Client: The target is a tetratricopeptide repeat domain protein from Cytophagales: MFTLKVRLLLGTAALLATVFSLFYQNYPSTILYIACIAVLVVGYYRNGTVWLALQQLRRQKYDKANEYLSEIKQPERLAKSQKGYYYFIKAFVAMSKDDIHTAETMFNQALEFGVRTQNNEALVYLHLADIKVVHKDKAAAEAYLQKLQALKYRANLQSFINEVNEGVAEL

The starting nanobody, numbered sequentially, is: QVQLQESGGGLVQPGGSLRLSCAASGSISDIRSVGWYRQPPGKQREWVATISKKGTIRYADSVKGRFAISRDNAKNTVYLQMNDLKPEDTAVYYCNAREFVGESWGQGTQVTVSS

A model of the two together, with the target as the first chain:
């Protein structure tokens, strides 16, 4: 929802409003403006622009999604669930650039911090299994597919699952 | 959302050849992979071939050496060249465009291999 530039603009306006309200001794408004500044600071460090990047990922706009993620200067300060989606999106951006090693690392980080839906978790396991099929690691591919079986996922993943299962059977 | 339309199916004698085409309504250059599936009569849909964004090609064992998949990004079209066709290749052939987070299917084209 908010970029770094928007947060800085709103923060500057709220700071000026804080100073102005103090000069006129309007303490209820001063408290409100200080609370708004706190919300902006907390929101910046916990959420960043991850939601905006996720919306661009769903639209297949990988470069734009990565642009939103690049605005997050300190990803270690994101909330745990936002870290999971930060790495989830980074993994797909890496895949769009054919950087499979980076994608695999980022998928594993996404699993470590967690993604909110079982469908997104299943999608991660499915892509990791596909990567292991390409690298001819049958045991690792089978392990990822077993973890996928325990999840509830949408039926539209079934064709990809079947393709990956055939790839595993050929190893 | 990409829409897909297959063409090129028909009746052919064993040993014959067909070339299937799949026209996309939009750019396929950013799509994770495009490919072909088939559904034989009375059976489940099965994977045939896939070509990735970077051009990596995979085939099912049953069609290796006989089928060739290719793509033309400028024309937003995917092709499946089917050679040395056998009666067991009889099926409805579907084009698939798989995004990293979703997929699209065509309506299918009938291929019948019969003497």
């Amino acid at each position: 929802m908010f970029t770094l530039k928007v947060r800085l603009l709103l923060g500057t306006a709220a700071l000026l409003a804080t100073v102005f309200s103090l000069f006129y001794q309007n303490y209820p408004s001063t408290i409100l403006y200080i609370a708004c500044i706190a919300v902006l600071v907390v929101g910046y460090y916990r959420n960043g622009t991850v939601w905006l990047a996720l919306q661009q990922l769903r639209r297949q706009k990988y470069d734009k999604a990565n642009e939103y993620l690049s605005e997050i200067k300190q990803p270690e300060r994101l909330a745990k669930s936002q870290k999971g989606y930060y790495y989830f999106i980074k993994a797909f951006v890496a895949m769009s650039k054919d950087d499979i090693h980076t994608a695999e690392t980022m998928f594993n980080q996404a699993l470590e911090f967690g993604v909110r839906t079982q469908n997104n978790e299943a999608l991660v396991y499915l892509h990791l299994a596909d990567i292991k099929v390409v690298h001819k690691d049958k045991a690792a591919a089978e392990a990822y597919l077993q973890k996928l079986q325990a999840l509830k996922y949408r039926a539209n993943l079934q064709s990809f699952i079947n393709e990956v299962n055939e790839g595993v059977a050929e190893l | 959302q990409v829409q897909l339309q297959e063409s090129g199916g028909g009746l052919v004698q064993p040993g014959g050849s067909l070339r299937l085409s799949c026209a996309a309504s939009g750019s396929i250059s950013d799509i994770r992979s495009v490919g072909w599936y088939r559904q034989p009569p009375g059976k489940q849909r099965e994977w045939v071939a896939t070509i990735s964004k970077k051009g990596t090609i995979r085939y099912a064992d049953s069609v290796k050496g006989r089928f060739a998949i290719s793509r033309d990004n400028a024309k937003n079209t995917v092709y499946l060249q089917m050679n040395d066709l056998k009666p067991e290749d009889t099926a409805v052939y579907y084009c698939n465009a798989r995004e990293f987070v979703g997929e699209s299917w065509g309506q299918g084209t009938q291929v019948t291999v019969s003497s």

Consultant: All structures and binding changes here are computed predictions, not measurements.

Client: Is the variant with p.Glu99Thr and p.Phe100Leu a stronger binder than the start?

Consultant: Yes, predicted to be far stronger, and it becomes the current lead. In CDR3, Thr99 still touches target Gln60. Leu100, like the phenylalanine, nestles against target Tyr62, Phe92, Met95, Ser96 and His127, with a backbone hydrogen bond to His127. The pose shifts, adding binder contacts with target Gln60 but costing binder Arg32 its salt bridge to target Asp130. Leucine may fit this largely hydrophobic patch better, but neither swap can be credited alone.

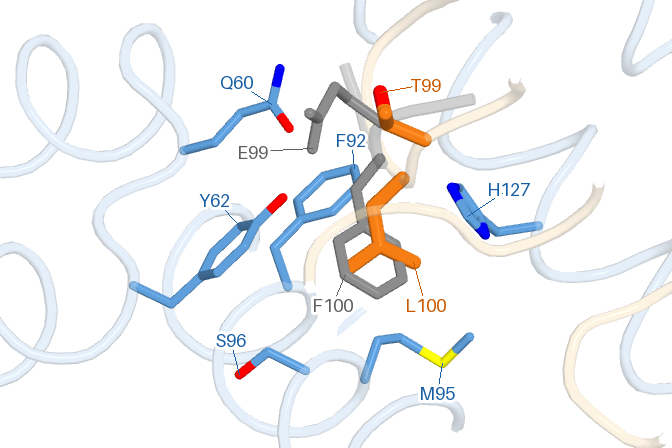
p.Glu99Thr and p.Phe100Leu near target Gln60, Tyr62, Phe92 and His127, with old side chains gray, new ones orange and target residues blue. Throughout, dashed lines are the polar contacts of just the one model drawn; only those that persist from model to model count as bonds in the text.

Client: If we make p.Asp30Asn and p.Thr99Asn, do we lose affinity?

Consultant: Yes, predicted affinity falls sharply. Both asparagines, in CDR1 and CDR3, hydrogen-bond to target Gln60, which the old residues simply rested against. But binder Ser33 loses its hydrogen bond to target Glu163, and binder Arg58 its salt bridge to target Glu170, perhaps outweighing those gains.

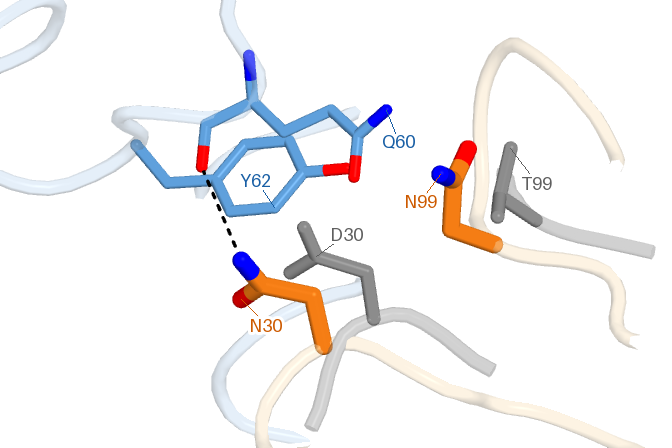
p.Asp30Asn and p.Thr99Asn beside target Gln60 and Tyr62.

Client: How would you categorise p.Thr50Lys with p.Glu103Asn?

Consultant: Affinity-reducing, by prediction. In CDR2, Thr50 only grazed target Glu163, while Lys50 lies against it and forms a salt bridge with target Glu166. In CDR3, Asn103 trades the hydrogen bond to target Ser159 for one to the backbone of target Asn156. Binder Asn96 also lets go of Ser159, so losses around that serine may matter.

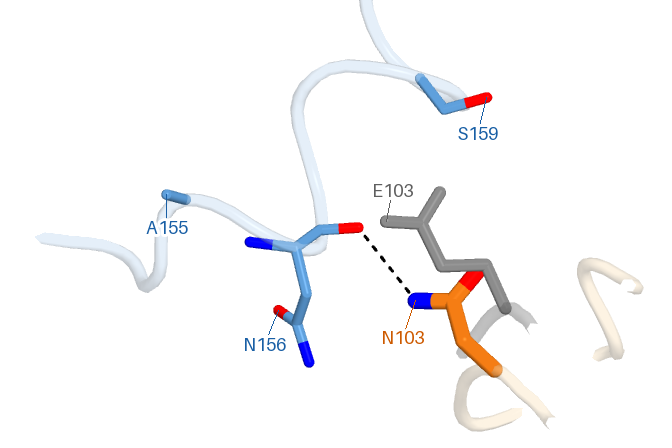
p.Glu103Asn near target Ala155, Asn156 and Ser159.

Client: Is p.Arg58Tyr likely to make the binder stickier?

Consultant: Yes, likely stickier, and it becomes the current lead. This CDR2 residue gives up its salt bridge to target Glu170, but still lies against target Glu166 and Glu170 and now covers Gly167 too. Glycine leaves the helix surface exposed, which plausibly suits a flat ring.

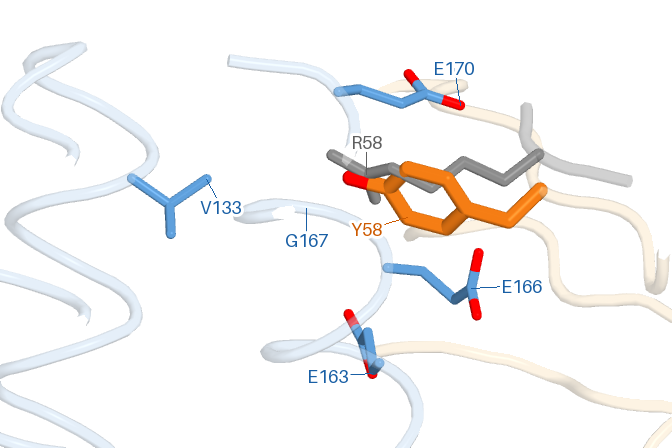
p.Arg58Tyr beside target Glu166, Gly167 and Glu170.

Client: Does adding p.Ser52Thr and p.Thr56Lys give a stronger binder?

Consultant: Yes, stronger in the model, so both CDR2 swaps join the current lead. Thr52 only brushes target Glu163, as serine did. Thr56 had no stable partner, whereas Lys56 forms a salt bridge with target Glu170. Restoring a positive charge there is a plausible explanation, though the swaps are not tested separately.

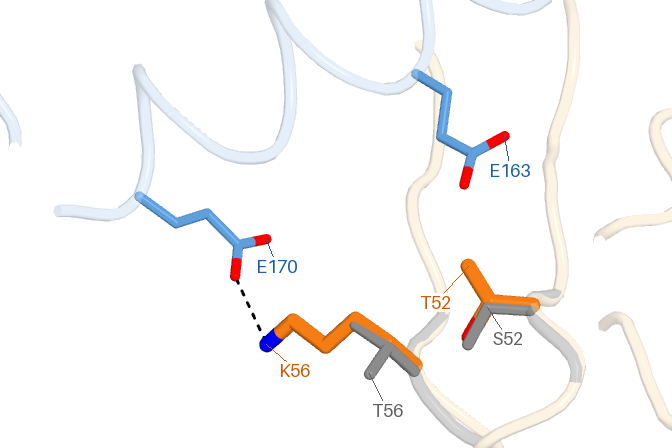
p.Ser52Thr and p.Thr56Lys with target Glu163 and Glu170.

Client: Do p.Arg32Gln and p.Arg98Lys cost us affinity?

Consultant: Yes, a large loss is predicted, with no reliable pose. In CDR1, Arg32 only skimmed target Met95, Ser96 and Asp98. In CDR3, Arg98 lay against target Phe160 and formed a salt bridge with Glu163. Lysine keeps the charge but lacks arginine's flat, multiply bonding tip, which may matter, although either swap could be responsible.

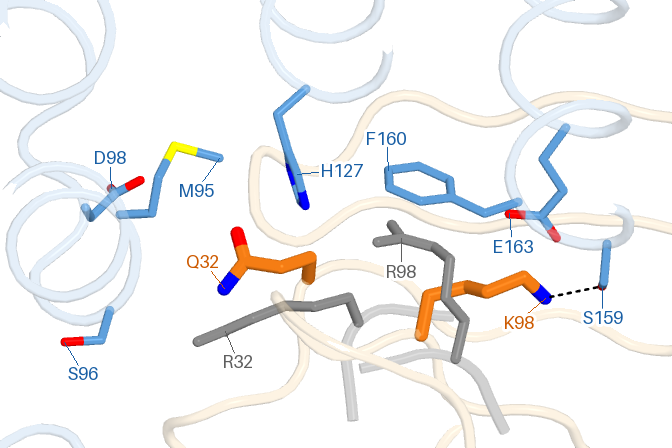
p.Arg32Gln and p.Arg98Lys with target Met95, Ser96, Asp98, Phe160 and Glu163.

Client: Which category does p.Tyr59Phe fall into?

Consultant: Predicted affinity-neutral, so the current lead stays. Tyr59 in CDR2 hardly reaches target Glu166, and phenylalanine makes no lasting contact. The hydroxyl appears dispensable.

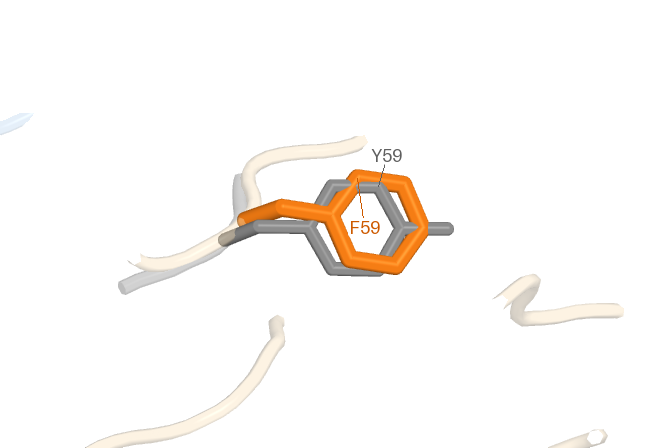
p.Tyr59Phe, with no target residue close enough to draw.

Client: Are p.Asp30Ile and p.Val101Leu likely to make it stickier?

Consultant: No, likely much less sticky. Ile30 keeps target Gln60 and adds Tyr62 and Ser96. In CDR3, Leu101 keeps target Leu57 and Phe92 but exchanges Gln60 for Tyr62. The pose shifts, and binder Tyr37, Trp47 and Tyr58 lose contacts with target Asn162, Glu166 and Gly167, respectively. Extra hydrophobic bulk at one end may pull the other end out of place.

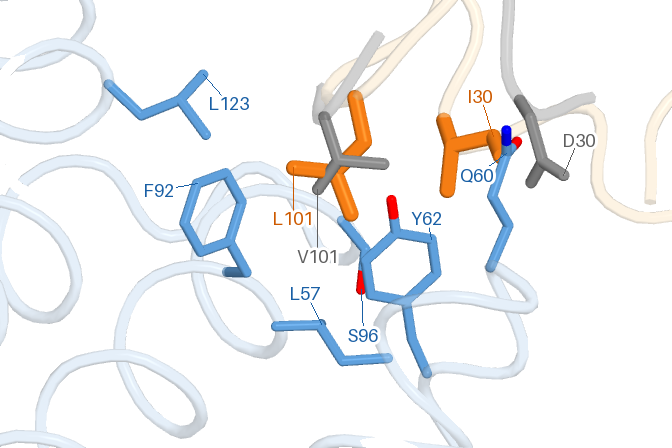
p.Asp30Ile and p.Val101Leu near target Leu57, Gln60, Tyr62 and Phe92.

Client: Is the p.Tyr59His variant stronger than the current lead?

Consultant: No, predicted to be about equivalent, and it is not kept. Histidine finds no steady partner in place of tyrosine's faint touch on target Glu166, consistent with a peripheral position.

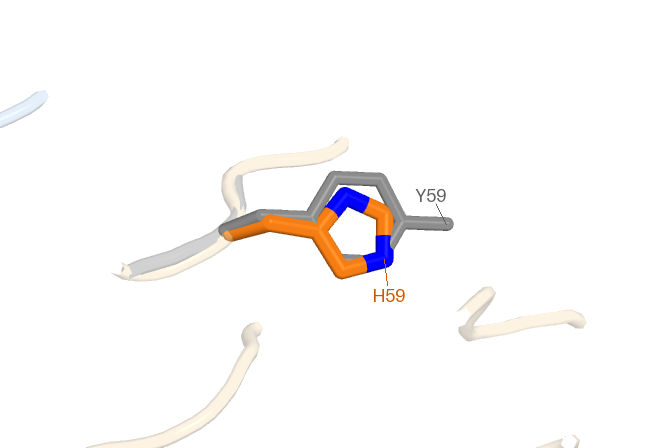
p.Tyr59His, with no target residue within drawing range.

Client: If we make p.Leu100Ile, do we lose affinity?

Consultant: Yes, computed affinity falls. Isoleucine keeps target Tyr62, Phe92, Met95 and Ser96, along with the backbone hydrogen bond to His127, but no longer packs against that histidine. Branching nearer the backbone probably fills the patch less well, despite the same size.

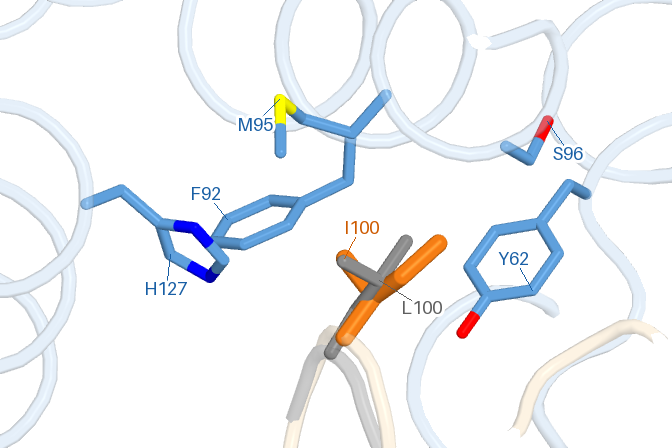
p.Leu100Ile among target Tyr62, Phe92, Met95, Ser96 and His127.

Client: How would you categorise p.Ser33Lys with p.Tyr58His?

Consultant: Strongly affinity-reducing, in the prediction. In CDR1, Lys33 replaces serine's hydrogen bond to target Glu163 with a salt bridge. His58 holds none of tyrosine's contacts with target Glu166, Gly167 and Glu170, and the pose shifts. Crowding at 33, lost packing at 58, or both could explain it.

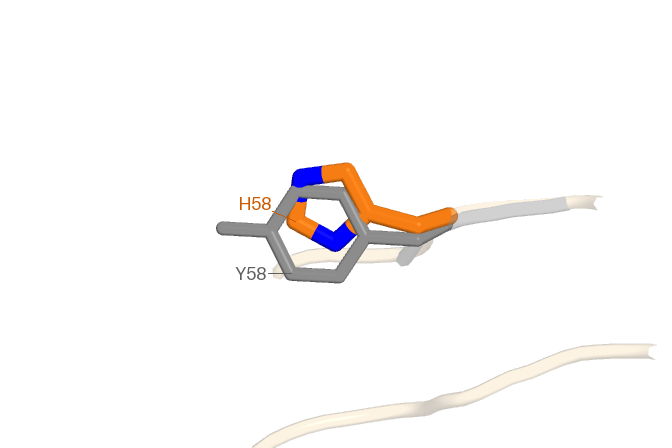
p.Tyr58His, with the old binder laid onto the new pose and no target residue near enough to draw.

Client: Is p.Ser33Ala likely to make it stickier?

Consultant: No, likely unchanged, so serine stays. Alanine loses the hydrogen bond to target Glu163 and only grazes that residue, suggesting the bond contributes little.

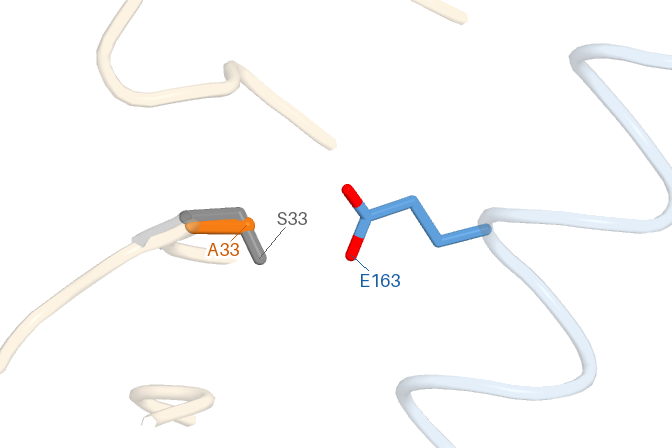
p.Ser33Ala beside target Glu163.

Client: Does p.Glu103Phe give a stronger binder?

Consultant: No, predicted to be far weaker. Phenylalanine still touches target Asn156 but cannot hydrogen-bond to Ser159. Binder Tyr37, Tyr58 and Leu100 also lose contacts with target Asn162, Gly167 and His127, respectively. A bulky ring seems to suit this polar spot poorly and unsettle the wider fit.

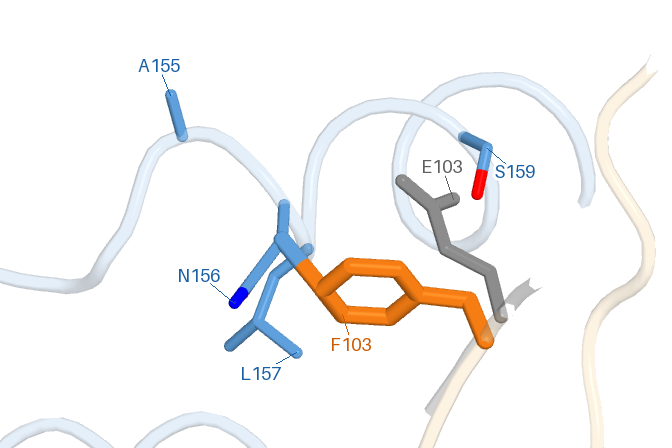
p.Glu103Phe near target Asn156 and Ser159.

Client: Do we lose affinity with p.Leu100Ser and p.Glu103Tyr?

Consultant: Yes, modelled affinity drops steeply. Ser100 only brushes target Met95 and His127, largely vacating leucine's patch. Tyr103 leaves target Asn156 and Ser159 and makes a backbone hydrogen bond to target Gln60 in a shifted pose. Two anchors appear to go at once, so their shares are unclear.

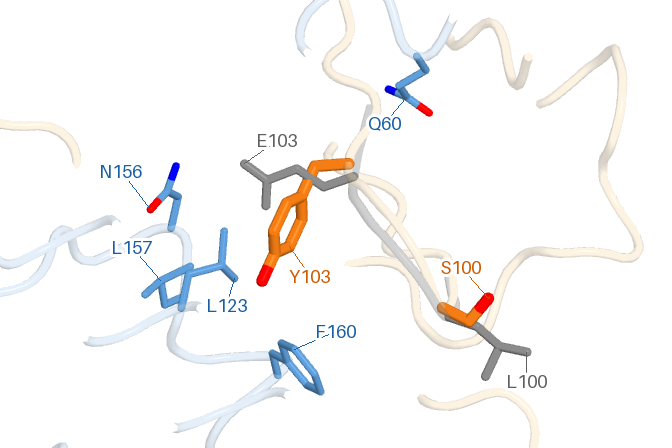
p.Leu100Ser and p.Glu103Tyr with target Gln60, Leu123, Asn156 and Phe160, the old binder laid onto the new pose.

Client: Where would you place p.Ser33Tyr?

Consultant: It is predicted to be strongly affinity-reducing. Serine hydrogen-bonded to target Glu163, while the tyrosine variant has no dependable pose. Since alanine is tolerated, lack of room is a likelier cause than a lost bond.

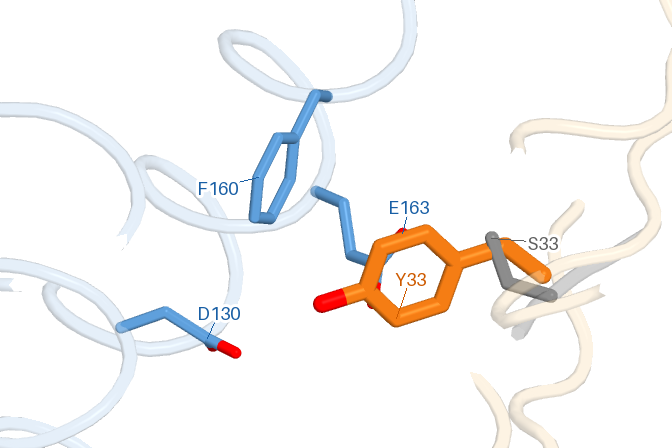
p.Ser33Tyr laid onto the earlier design's pose, near target Asp130, Phe160 and Glu163.

Client: Which design is best overall?

Consultant: The one carrying p.Ser52Thr, p.Thr56Lys, p.Arg58Tyr, p.Glu99Thr and p.Phe100Leu. It is predicted to bind far better than the start, with a confidently modelled interface: QVQLQESGGGLVQPGGSLRLSCAASGSISDIRSVGWYRQPPGKQREWVATITKKGKIYYADSVKGRFAISRDNAKNTVYLQMNDLKPEDTAVYYCNARTLVGESWGQGTQVTVSS

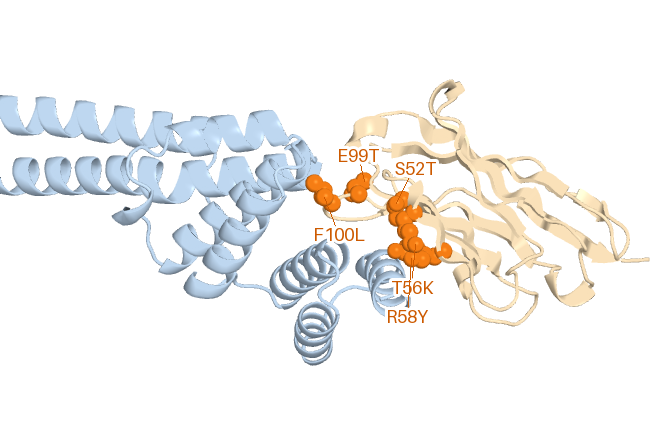
The whole final complex, with the target pale blue, the binder pale orange and side chains differing from the start as orange spheres.

Client: What does this target want from a binder?

Consultant: The predictions favor leucine at binder position 100, filling the patch around target Tyr62, Phe92, Met95 and His127, with Thr99 and Val101 beside target Gln60. Along the target's acidic helix, they favor binder Arg98 at Glu163, Tyr58 over Gly167 and Lys56 at Glu170, with framework Tyr37 and Trp47 holding target Asn162 and Glu166. Binder Glu103 and Asn96 supply hydrogen bonds to target Ser159. Binder position 33 appears to need a small side chain, while 59 tolerates other rings.

They disfavor isoleucine at 100 and aromatic rings at 33 or 103. They also warn against adding hydrogen bonds, salt bridges or hydrophobic bulk at the expense of existing contacts across the interface.